Our starting design is a helical minibinder of 70 residues, set against a carrier domain-containing protein from Anaerolineae. Every structure and every effect on binding here is a computer prediction, with nothing measured.

The target: MDGKKLRCLRNARRCLANRKGSSIKKKDIKMDKKTIIEKLEKRIVSDILKEPGRTIAFDEALISSGLIDSFSMVDIALIVEDLFDVQIDDAELSADTFDTLDQLADLIQQRL

The starting design: NSSDEFREEQEREFLEFLKEKGALTPEVLEEFERRMEAFLEEMRREGGPSRKELMAFLYRFAMEVLRRRQ

Modelled complex:
């Protein structure tokens, strides 16, 4: 009785990793795109735009619209590293790569 | 010329970005000037850096500096 509870309760984070046989393990292994977008939006509006009540649509242009200036793409890259442990190269910092949260989340998800 | 004007404007915005982050020390500025001079000299054989190449250089420098401070 207690051994099964003990494995899950004692190591919540590691318990999820150790339960690889569970049907919900895909969510534990790979974060879904909607969650990635929500985390990005929250950090971008608070840290870069300084407008915490603002929302950003998943398909809203960030760079080409002028919402985010070119050097703020460095801030975005560092936010991505902090949140997801995913690196974005300097050569990838352009509107061609992530002009929307949708594009950025796709890039992140592929590199998890 | 217009490519020099673009570079000077982007360098100014870049240095202000680092200053706003609290990352523009005399040591960082000296390193930037040295690496920019070397970059421009390297690109001279190719007719100077494209705008894309210049921005990639500035972004790489910024990311390197800001990662050190994390």
């Amino acid at each position: 009785m207690d051994g099964k509870k003990l494995r899950c309760l004692r190591n919540a984070r590691r318990c999820l990793a150790n339960r690889k046989g569970s049907s919900i393990k895909k969510k534990d292994i790979k974060m879904d795109k909607k969650t990635i977008i929500e985390k990005l939006e929250k950090r971008i509006v608070s840290d870069i735009l300084k407008e915490p009540g603002r929302t950003i649509a998943f398909d809203e242009a960030l760079i080409s619209s002028g919402l985010i200036d070119s050097f703020s793409m460095v801030d975005i890259a560092l936010i991505v590293e902090d949140l997801f442990d995913v690196q974005i190269d300097d050569a990838e910092l352009s509107a061609d790569t992530f002009d929307t949260l949708d594009q950025l989340a796709d890039l992140i998800q592929q590199r998890l | 010329n217009s490519s020099d004007e673009f570079r000077e404007e982007q360098e100014r915005e870049f240095l202000e970005f680092l200053k706003e982050k609290g990352a523009l020390t005399p040591e960082v500025l000296e390193e930037f000037e040295r690496r920019m001079e070397a970059f421009l000299e390297e690109m001279r054989r190719e007719g100077g850096p494209s705008r894309k190449e210049l921005m990639a250089f500035l972004y790489r420098f910024a990311m390197e500096v800001l990662r050190r401070r994390q």

The binder uses its first and third helices. Its Glu13, Phe14, Phe17, Met55, Leu58 and Tyr59 surround the target's Phe71. Next door, Tyr59, Ala62, Met63 and Leu66 cover a greasy strip formed by the target's Met73, Val74, Leu78 and Leu93. At the rim, binder Lys21, Arg60 and Arg67 form salt bridges with target Asp75, Asp90 and Glu81, respectively. Each mutant is built on, and compared with, the best design so far, the parent sequence.

We begin with Glu13Asp/Phe17Leu/Met63Gln, which is predicted to bind far worse. It cannot be placed reliably on the target, so we have only the old contacts to go on. Two side chains beside target Phe71 shrink, and a polar amide replaces the methionine against target Val74 and Leu93, plausibly weakening both patches.

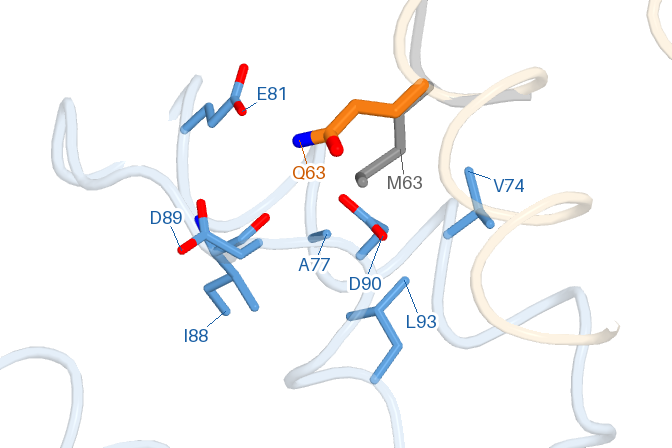
Met63Gln overlaid on the parent's pose near target Val74, Asp90 and Leu93, with the old side chain gray, the new one orange and target residues blue. Throughout, dashed lines are the polar contacts of just the one model drawn; the text follows the consensus of the predictions, so the two can differ.

Leu58Phe/Arg60Met/Leu66Phe comes out behind in the prediction. Phe58 still meets the target's Phe71, and Phe66 reaches its Val74 as well as Leu78. But uncharged Met60 cannot keep the salt bridge to target Asp90, and binder Glu13 and Met63 each give up a contact. The larger rings apparently do not compensate.

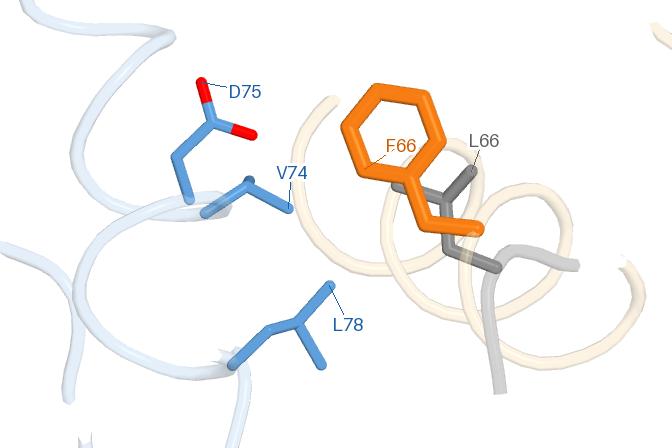
Leu66Phe beside target Val74, Asp75 and Leu78.

For Gln10Met/Glu13Tyr/Leu58Ala, the predicted effect is strongly negative. Met10 and Tyr13 both touch target Phe71, and Tyr13 hydrogen-bonds to target Asp75. However, little Ala58 no longer reaches Phe71, the binder shifts, its Phe14 and Phe17 leave that ring, and Lys21 loses its salt bridge. The new contacts seem to come at the expense of the original pocket.

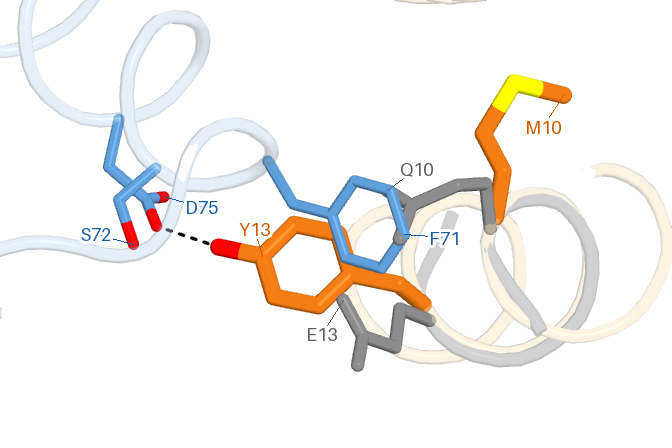
Glu13Tyr and Gln10Met near target Phe71, Ser72 and Asp75, with the parent laid onto the new pose.

Phe14Met/Arg67Lys brings a predicted gain. Flexible Met14 takes over the ring's contact with target Phe71. Lys67 keeps the salt bridge to target Glu81 and also rests against target Leu78, a dual role that suits a hydrocarbon chain with a charged tip. Either mutation could be responsible, and both enter the parent sequence.

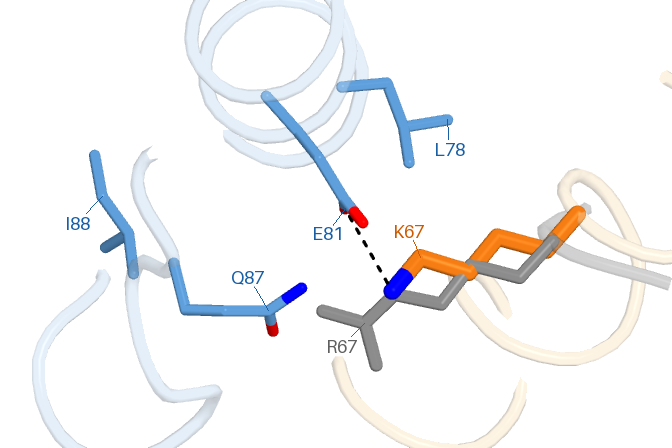
Arg67Lys with target Leu78, Glu81, Gln87 and Ile88.

Met55Arg/Leu66Ile ranks worse. Met55 lay against target Phe71, whereas the charged arginine finds no steady partner. Ile66 still touches target Leu78, but binder Ala62 and Met63 lose hold of target Val74 and Leu93, respectively. Thinner hydrophobic cover may outweigh a new hydrogen bond from binder Tyr59 to the backbone of target Ser70.

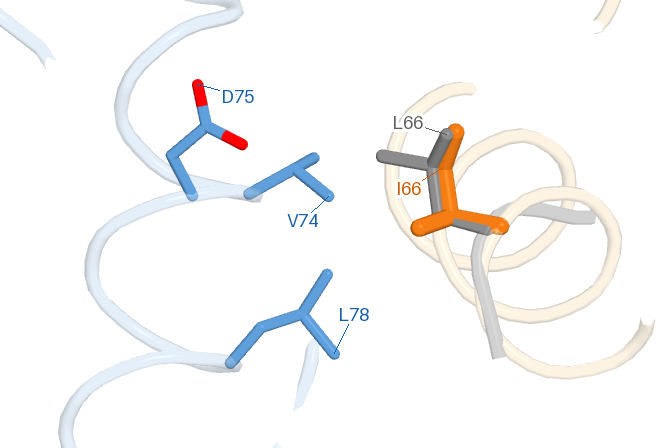
Leu66Ile next to target Val74, Asp75 and Leu78.

With Met14Trp/Lys21Phe/Tyr59Arg we see a large predicted loss, and no trustworthy placement. Tryptophan may crowd target Phe71, phenylalanine cannot form a salt bridge with target Asp75, and arginine puts a charge where Tyr59 spanned the nonpolar patch. We cannot separate these possibilities.

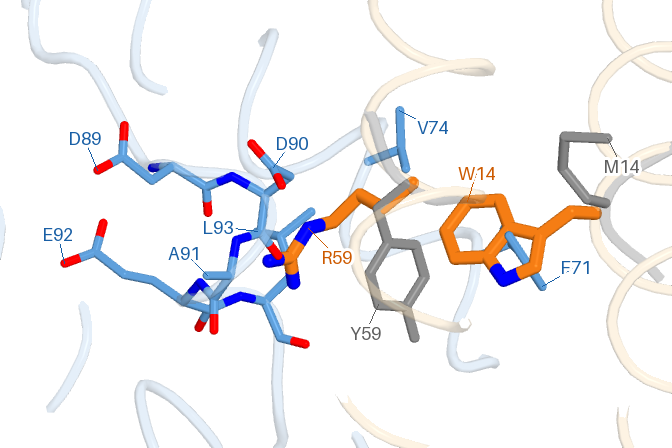
Tyr59Arg and Met14Trp overlaid on the parent's pose, with target Phe71, Val74, Asp90 and Leu93.

Next is Phe17Arg/Phe39Met/Lys67Arg, predicted to bind worse. Arg17 forms salt bridges with target Asp69 and Asp75 but gives up the phenylalanine's contact with Val74. Arg67 keeps target Glu81 and loses Leu78, while binder Glu13 leaves target Phe71. Position 39 has no steady target contact either way. Added charge pairs seem insufficient to repay the lost packing.

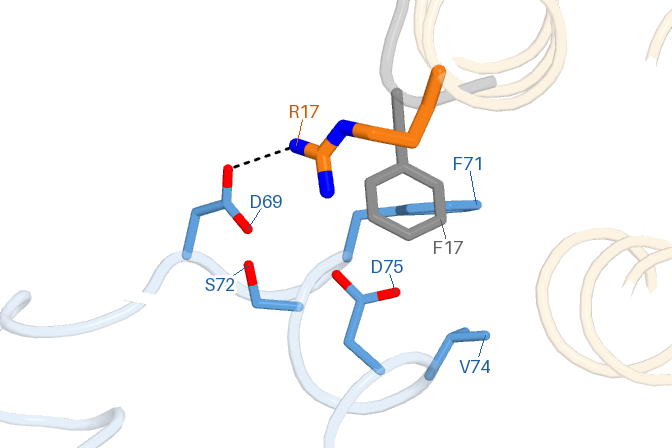
Phe17Arg among target Asp69, Phe71, Val74 and Asp75.

The predicted effect of Gln10Phe/Phe17Tyr/Lys21His is negative. Phe10, like the glutamine, only grazes the target. Tyr17 preserves the old ring's contacts and adds a hydrogen bond to target Asp75, but the shorter, mostly neutral His21 hardly reaches that aspartate. Losing the salt bridge is a plausible cost, despite some new contacts along the binder's third helix.

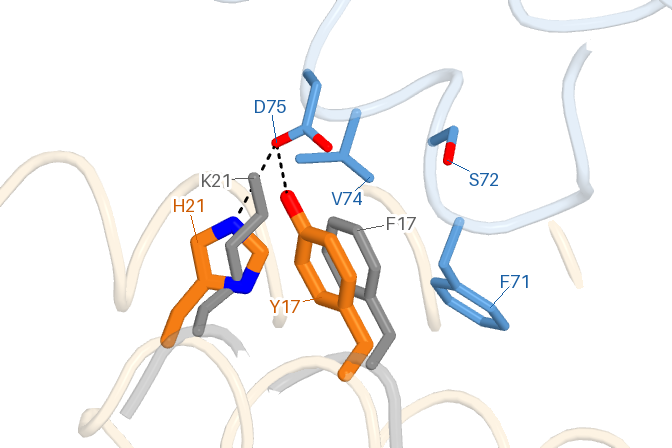
Phe17Tyr and Lys21His near target Phe71, Val74 and Asp75.

Glu13Met/Lys52Ile/Leu66Val falls far behind in the prediction, with its position on the target uncertain. Lys52 only brushed target Ala91, while Glu13 bordered target Phe71 and Leu66 covered target Leu78. Valine is shorter and less comfortable in a helix than leucine, but the old contacts do not explain so large a drop.

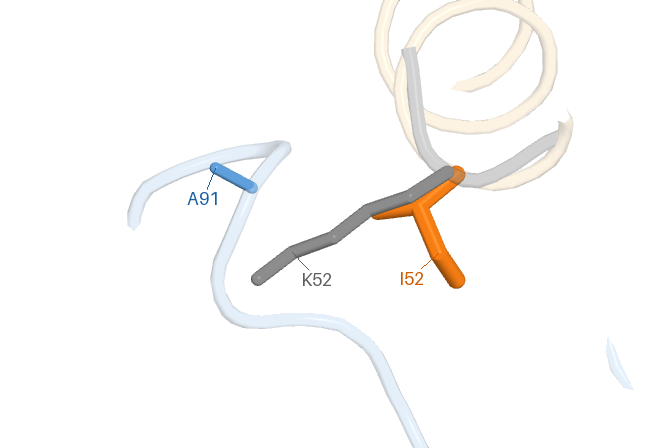
Lys52Ile overlaid on the parent's pose beside target Ala91.

Glu13Phe/Lys52Tyr/Leu58Gly also ranks far worse and yields no dependable complex. Glycine removes the side chain that Leu58 offered target Phe71 and tends to loosen a helix. That makes it a suspect, although the two new rings could contribute.

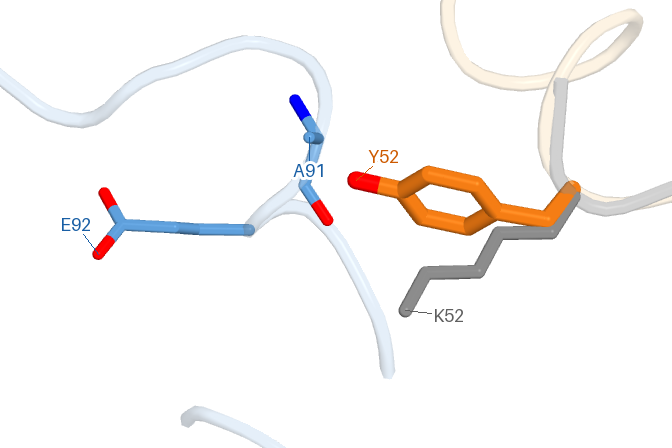
Lys52Tyr overlaid on the parent's pose near target Ala91 and Glu92.

Leu58Tyr/Ala62Pro gives a steep predicted loss, again without a credible binding arrangement. Ala62 sat against target Val74 within the third helix, where proline would interrupt the backbone hydrogen bonds. Tyrosine may also fit poorly in leucine's space beside target Phe71.

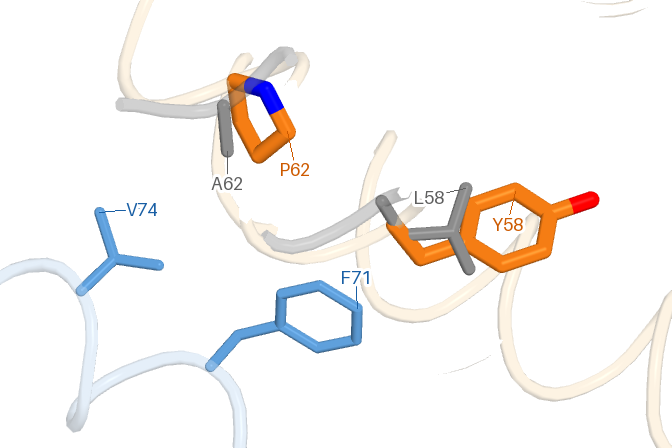
Leu58Tyr and Ala62Pro overlaid on the parent's pose, facing target Phe71 and Val74.

Arg60His/Leu66Glu/Gln70Arg is predicted to bind much worse. His60 touches target Asp90 without the former salt bridge, and binder Arg70 makes only glancing contact. Glu66 remains against target Leu78, so a carboxylate now sits on a hydrophobic spot flanked by the target's own acids, which is probably costly.

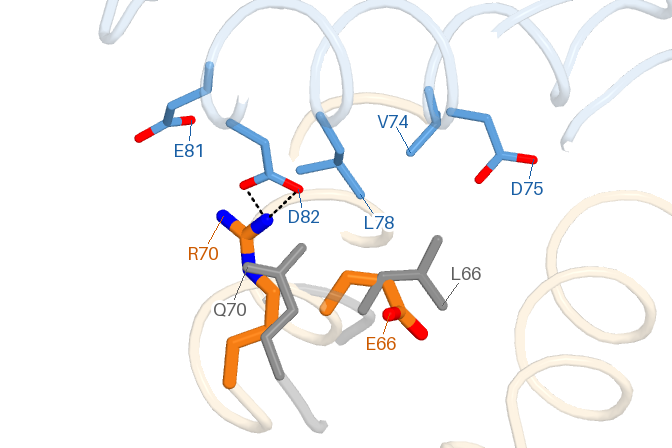
Leu66Glu and Gln70Arg with target Asp75, Leu78, Glu81 and Asp82.

For Tyr59His/Met63Asp, the prediction is sharply negative. The binder docks differently, with His59 touching target Phe71 and hydrogen-bonding to Asp75, and Asp63 pairing with target Lys50. Both positions abandon the target's Val74 and Leu93, suggesting that these shorter polar residues cannot hold that patch.

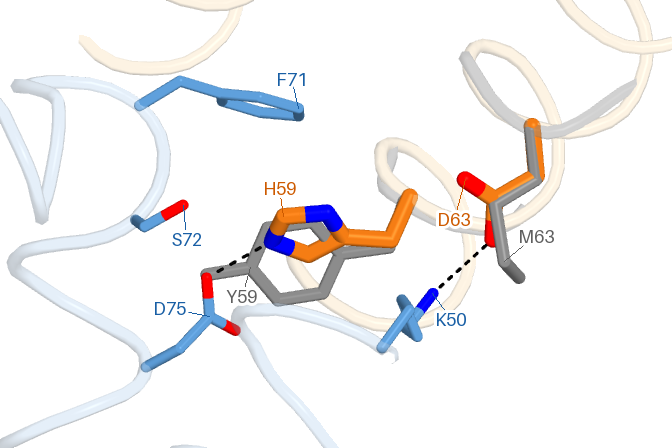
Tyr59His and Met63Asp near target Lys50, Phe71 and Asp75, with the parent laid onto the new pose.

Met14Ala/Ala62Met/Lys67Tyr comes out far behind in the prediction. Ala14 still touches target Phe71, with less surface to offer, and Met62 reaches both that ring and Val74. Binder Met63 loses target Asp90 and Leu93, perhaps displaced by its bulkier neighbour. Tyr67 keeps target Leu78 but drops the salt bridge to Glu81, which binder Arg69 picks up.

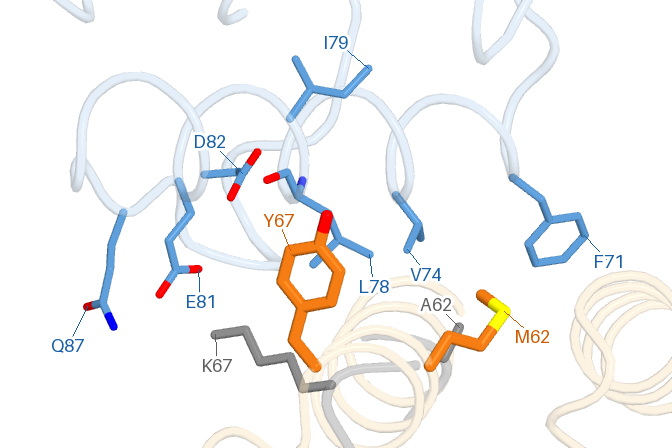
Lys67Tyr and Ala62Met with target Phe71, Val74, Leu78 and Glu81.

Now Ala56Gln/Tyr59Phe/Met63Arg, whose predicted effect is positive. Gln56 settles against target Ala91, and Phe59 retains the tyrosine's hydrophobic contacts. Arg63 trades the methionine's contact with target Leu93 for a new arrangement: its stem lies along target Val74 and Leu78, while its tip bonds to the backbone of Ile88 and pairs with Asp90. That suits a greasy surface with an acidic edge, though no mutant isolates its contribution. All three mutations join the parent sequence.

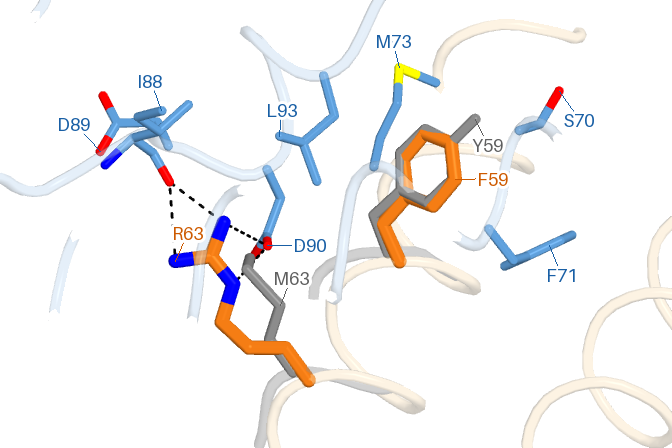
Tyr59Phe and Met63Arg with target Phe71, Met73, Ile88, Asp90 and Leu93.

Phe17Trp/Phe59Ile/Lys67His ranks much worse. Trp17 adds hydrogen bonds to target Asp75 and the Phe71 backbone, but Ile59 misses target Met73, and His67 loses both target Leu78 and Glu81. Binder Arg63 takes up Glu81, and it and Leu66 come off Leu78. Uncovering that leucine may be a large part of the cost.

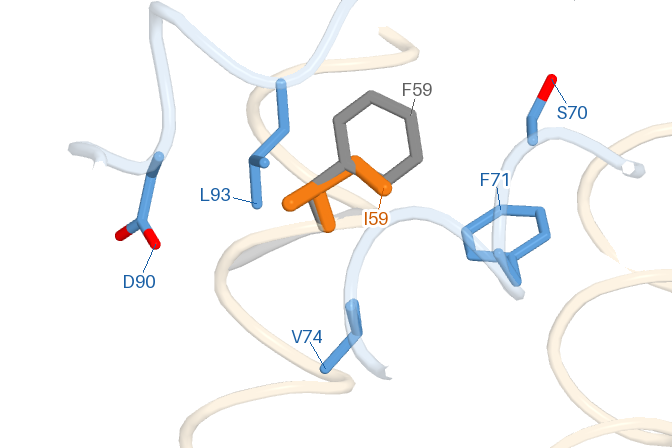
Phe59Ile near target Phe71, Val74, Asp90 and Leu93, with the parent laid onto the new pose.

Phe59Lys/Arg63Lys produces a predicted loss. Lys59 hydrogen-bonds to target Ser70 and the Leu93 backbone, but loses Met73 and replaces a broad ring with a narrow, charged chain. Lys63 keeps arginine's other contacts yet lacks the salt bridge to target Asp90, so even a swap that preserves charge can alter pairing.

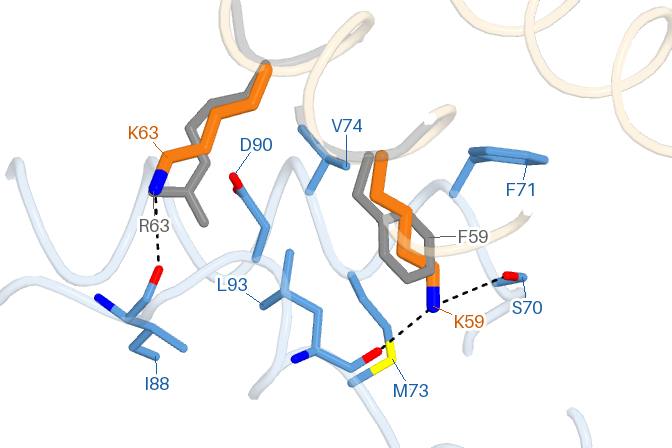
Phe59Lys and Arg63Lys with target Ser70, Met73, Ile88, Asp90 and Leu93.

Phe17His/Gln56Val/Arg60Ser comes out ahead in the prediction and is carried forward. His17 gives up target Val74 but stays against Phe71, touches Ser72, and hydrogen-bonds to Asp75 and the Phe71 backbone. Trp17 made those bonds too, so they alone guarantee nothing. Val56 meets target Asp90 and Ala91 as Ser60 largely withdraws, perhaps affordable with Arg63 pairing with Asp90. Binder Lys21 and Lys52 gain hydrogen bonds to the backbones of target Asp47 and Ala91, though Lys21 also nears the like charge of target Lys50.

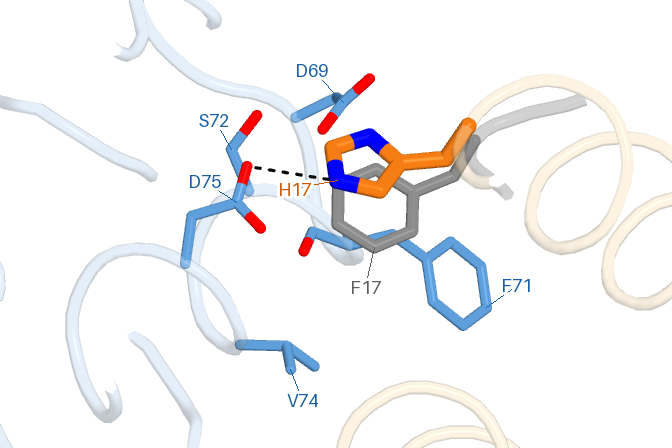
Phe17His among target Phe71, Ser72, Val74 and Asp75.

That mutant is the best overall, with a confidently modelled interface, and is predicted to bind far better than the start. It carries Phe14Met/Phe17His/Ala56Val/Tyr59Phe/Arg60Ser/Met63Arg/Arg67Lys.

The final design: NSSDEFREEQEREMLEHLKEKGALTPEVLEEFERRMEAFLEEMRREGGPSRKELMVFLFSFAREVLKRRQ

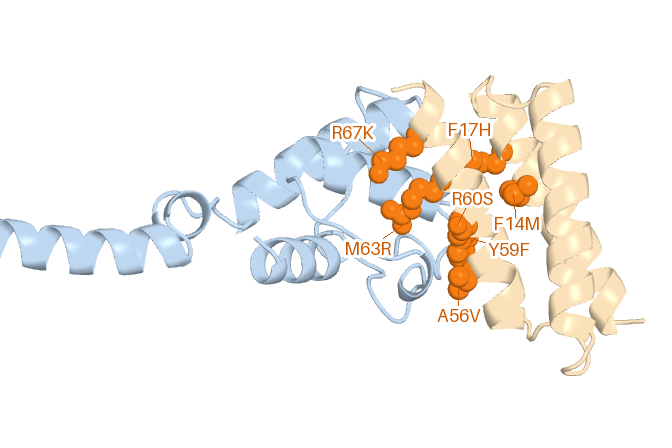
The final complex, with the target pale blue, the binder pale orange and side chains that differ from the start as orange spheres.

So what does this target want? Since the mutations came in groups, we are inferring individual preferences. The predictions favor a pocket around target Phe71, built from binder Met14, Met55 and Leu58 and edged by Glu13, with an aromatic Phe59 extending over target Met73, Val74 and Leu93. They favor a small Ala62, a compact Val56 by target Ala91, and Leu66 on target Leu78.

At the rim, they favor side chains that combine packing with polar bonds: binder His17 by target Phe71 and Asp75, backed by Lys21, then Arg63 reaching target Asp90 and Lys67 reaching target Glu81. They disfavor helix breakers in the third helix, acids at binder positions 63 and 66, polar replacements at 55 and 59, and new hydrogen bonds or salt bridges bought by uncovering the target's hydrophobic patch.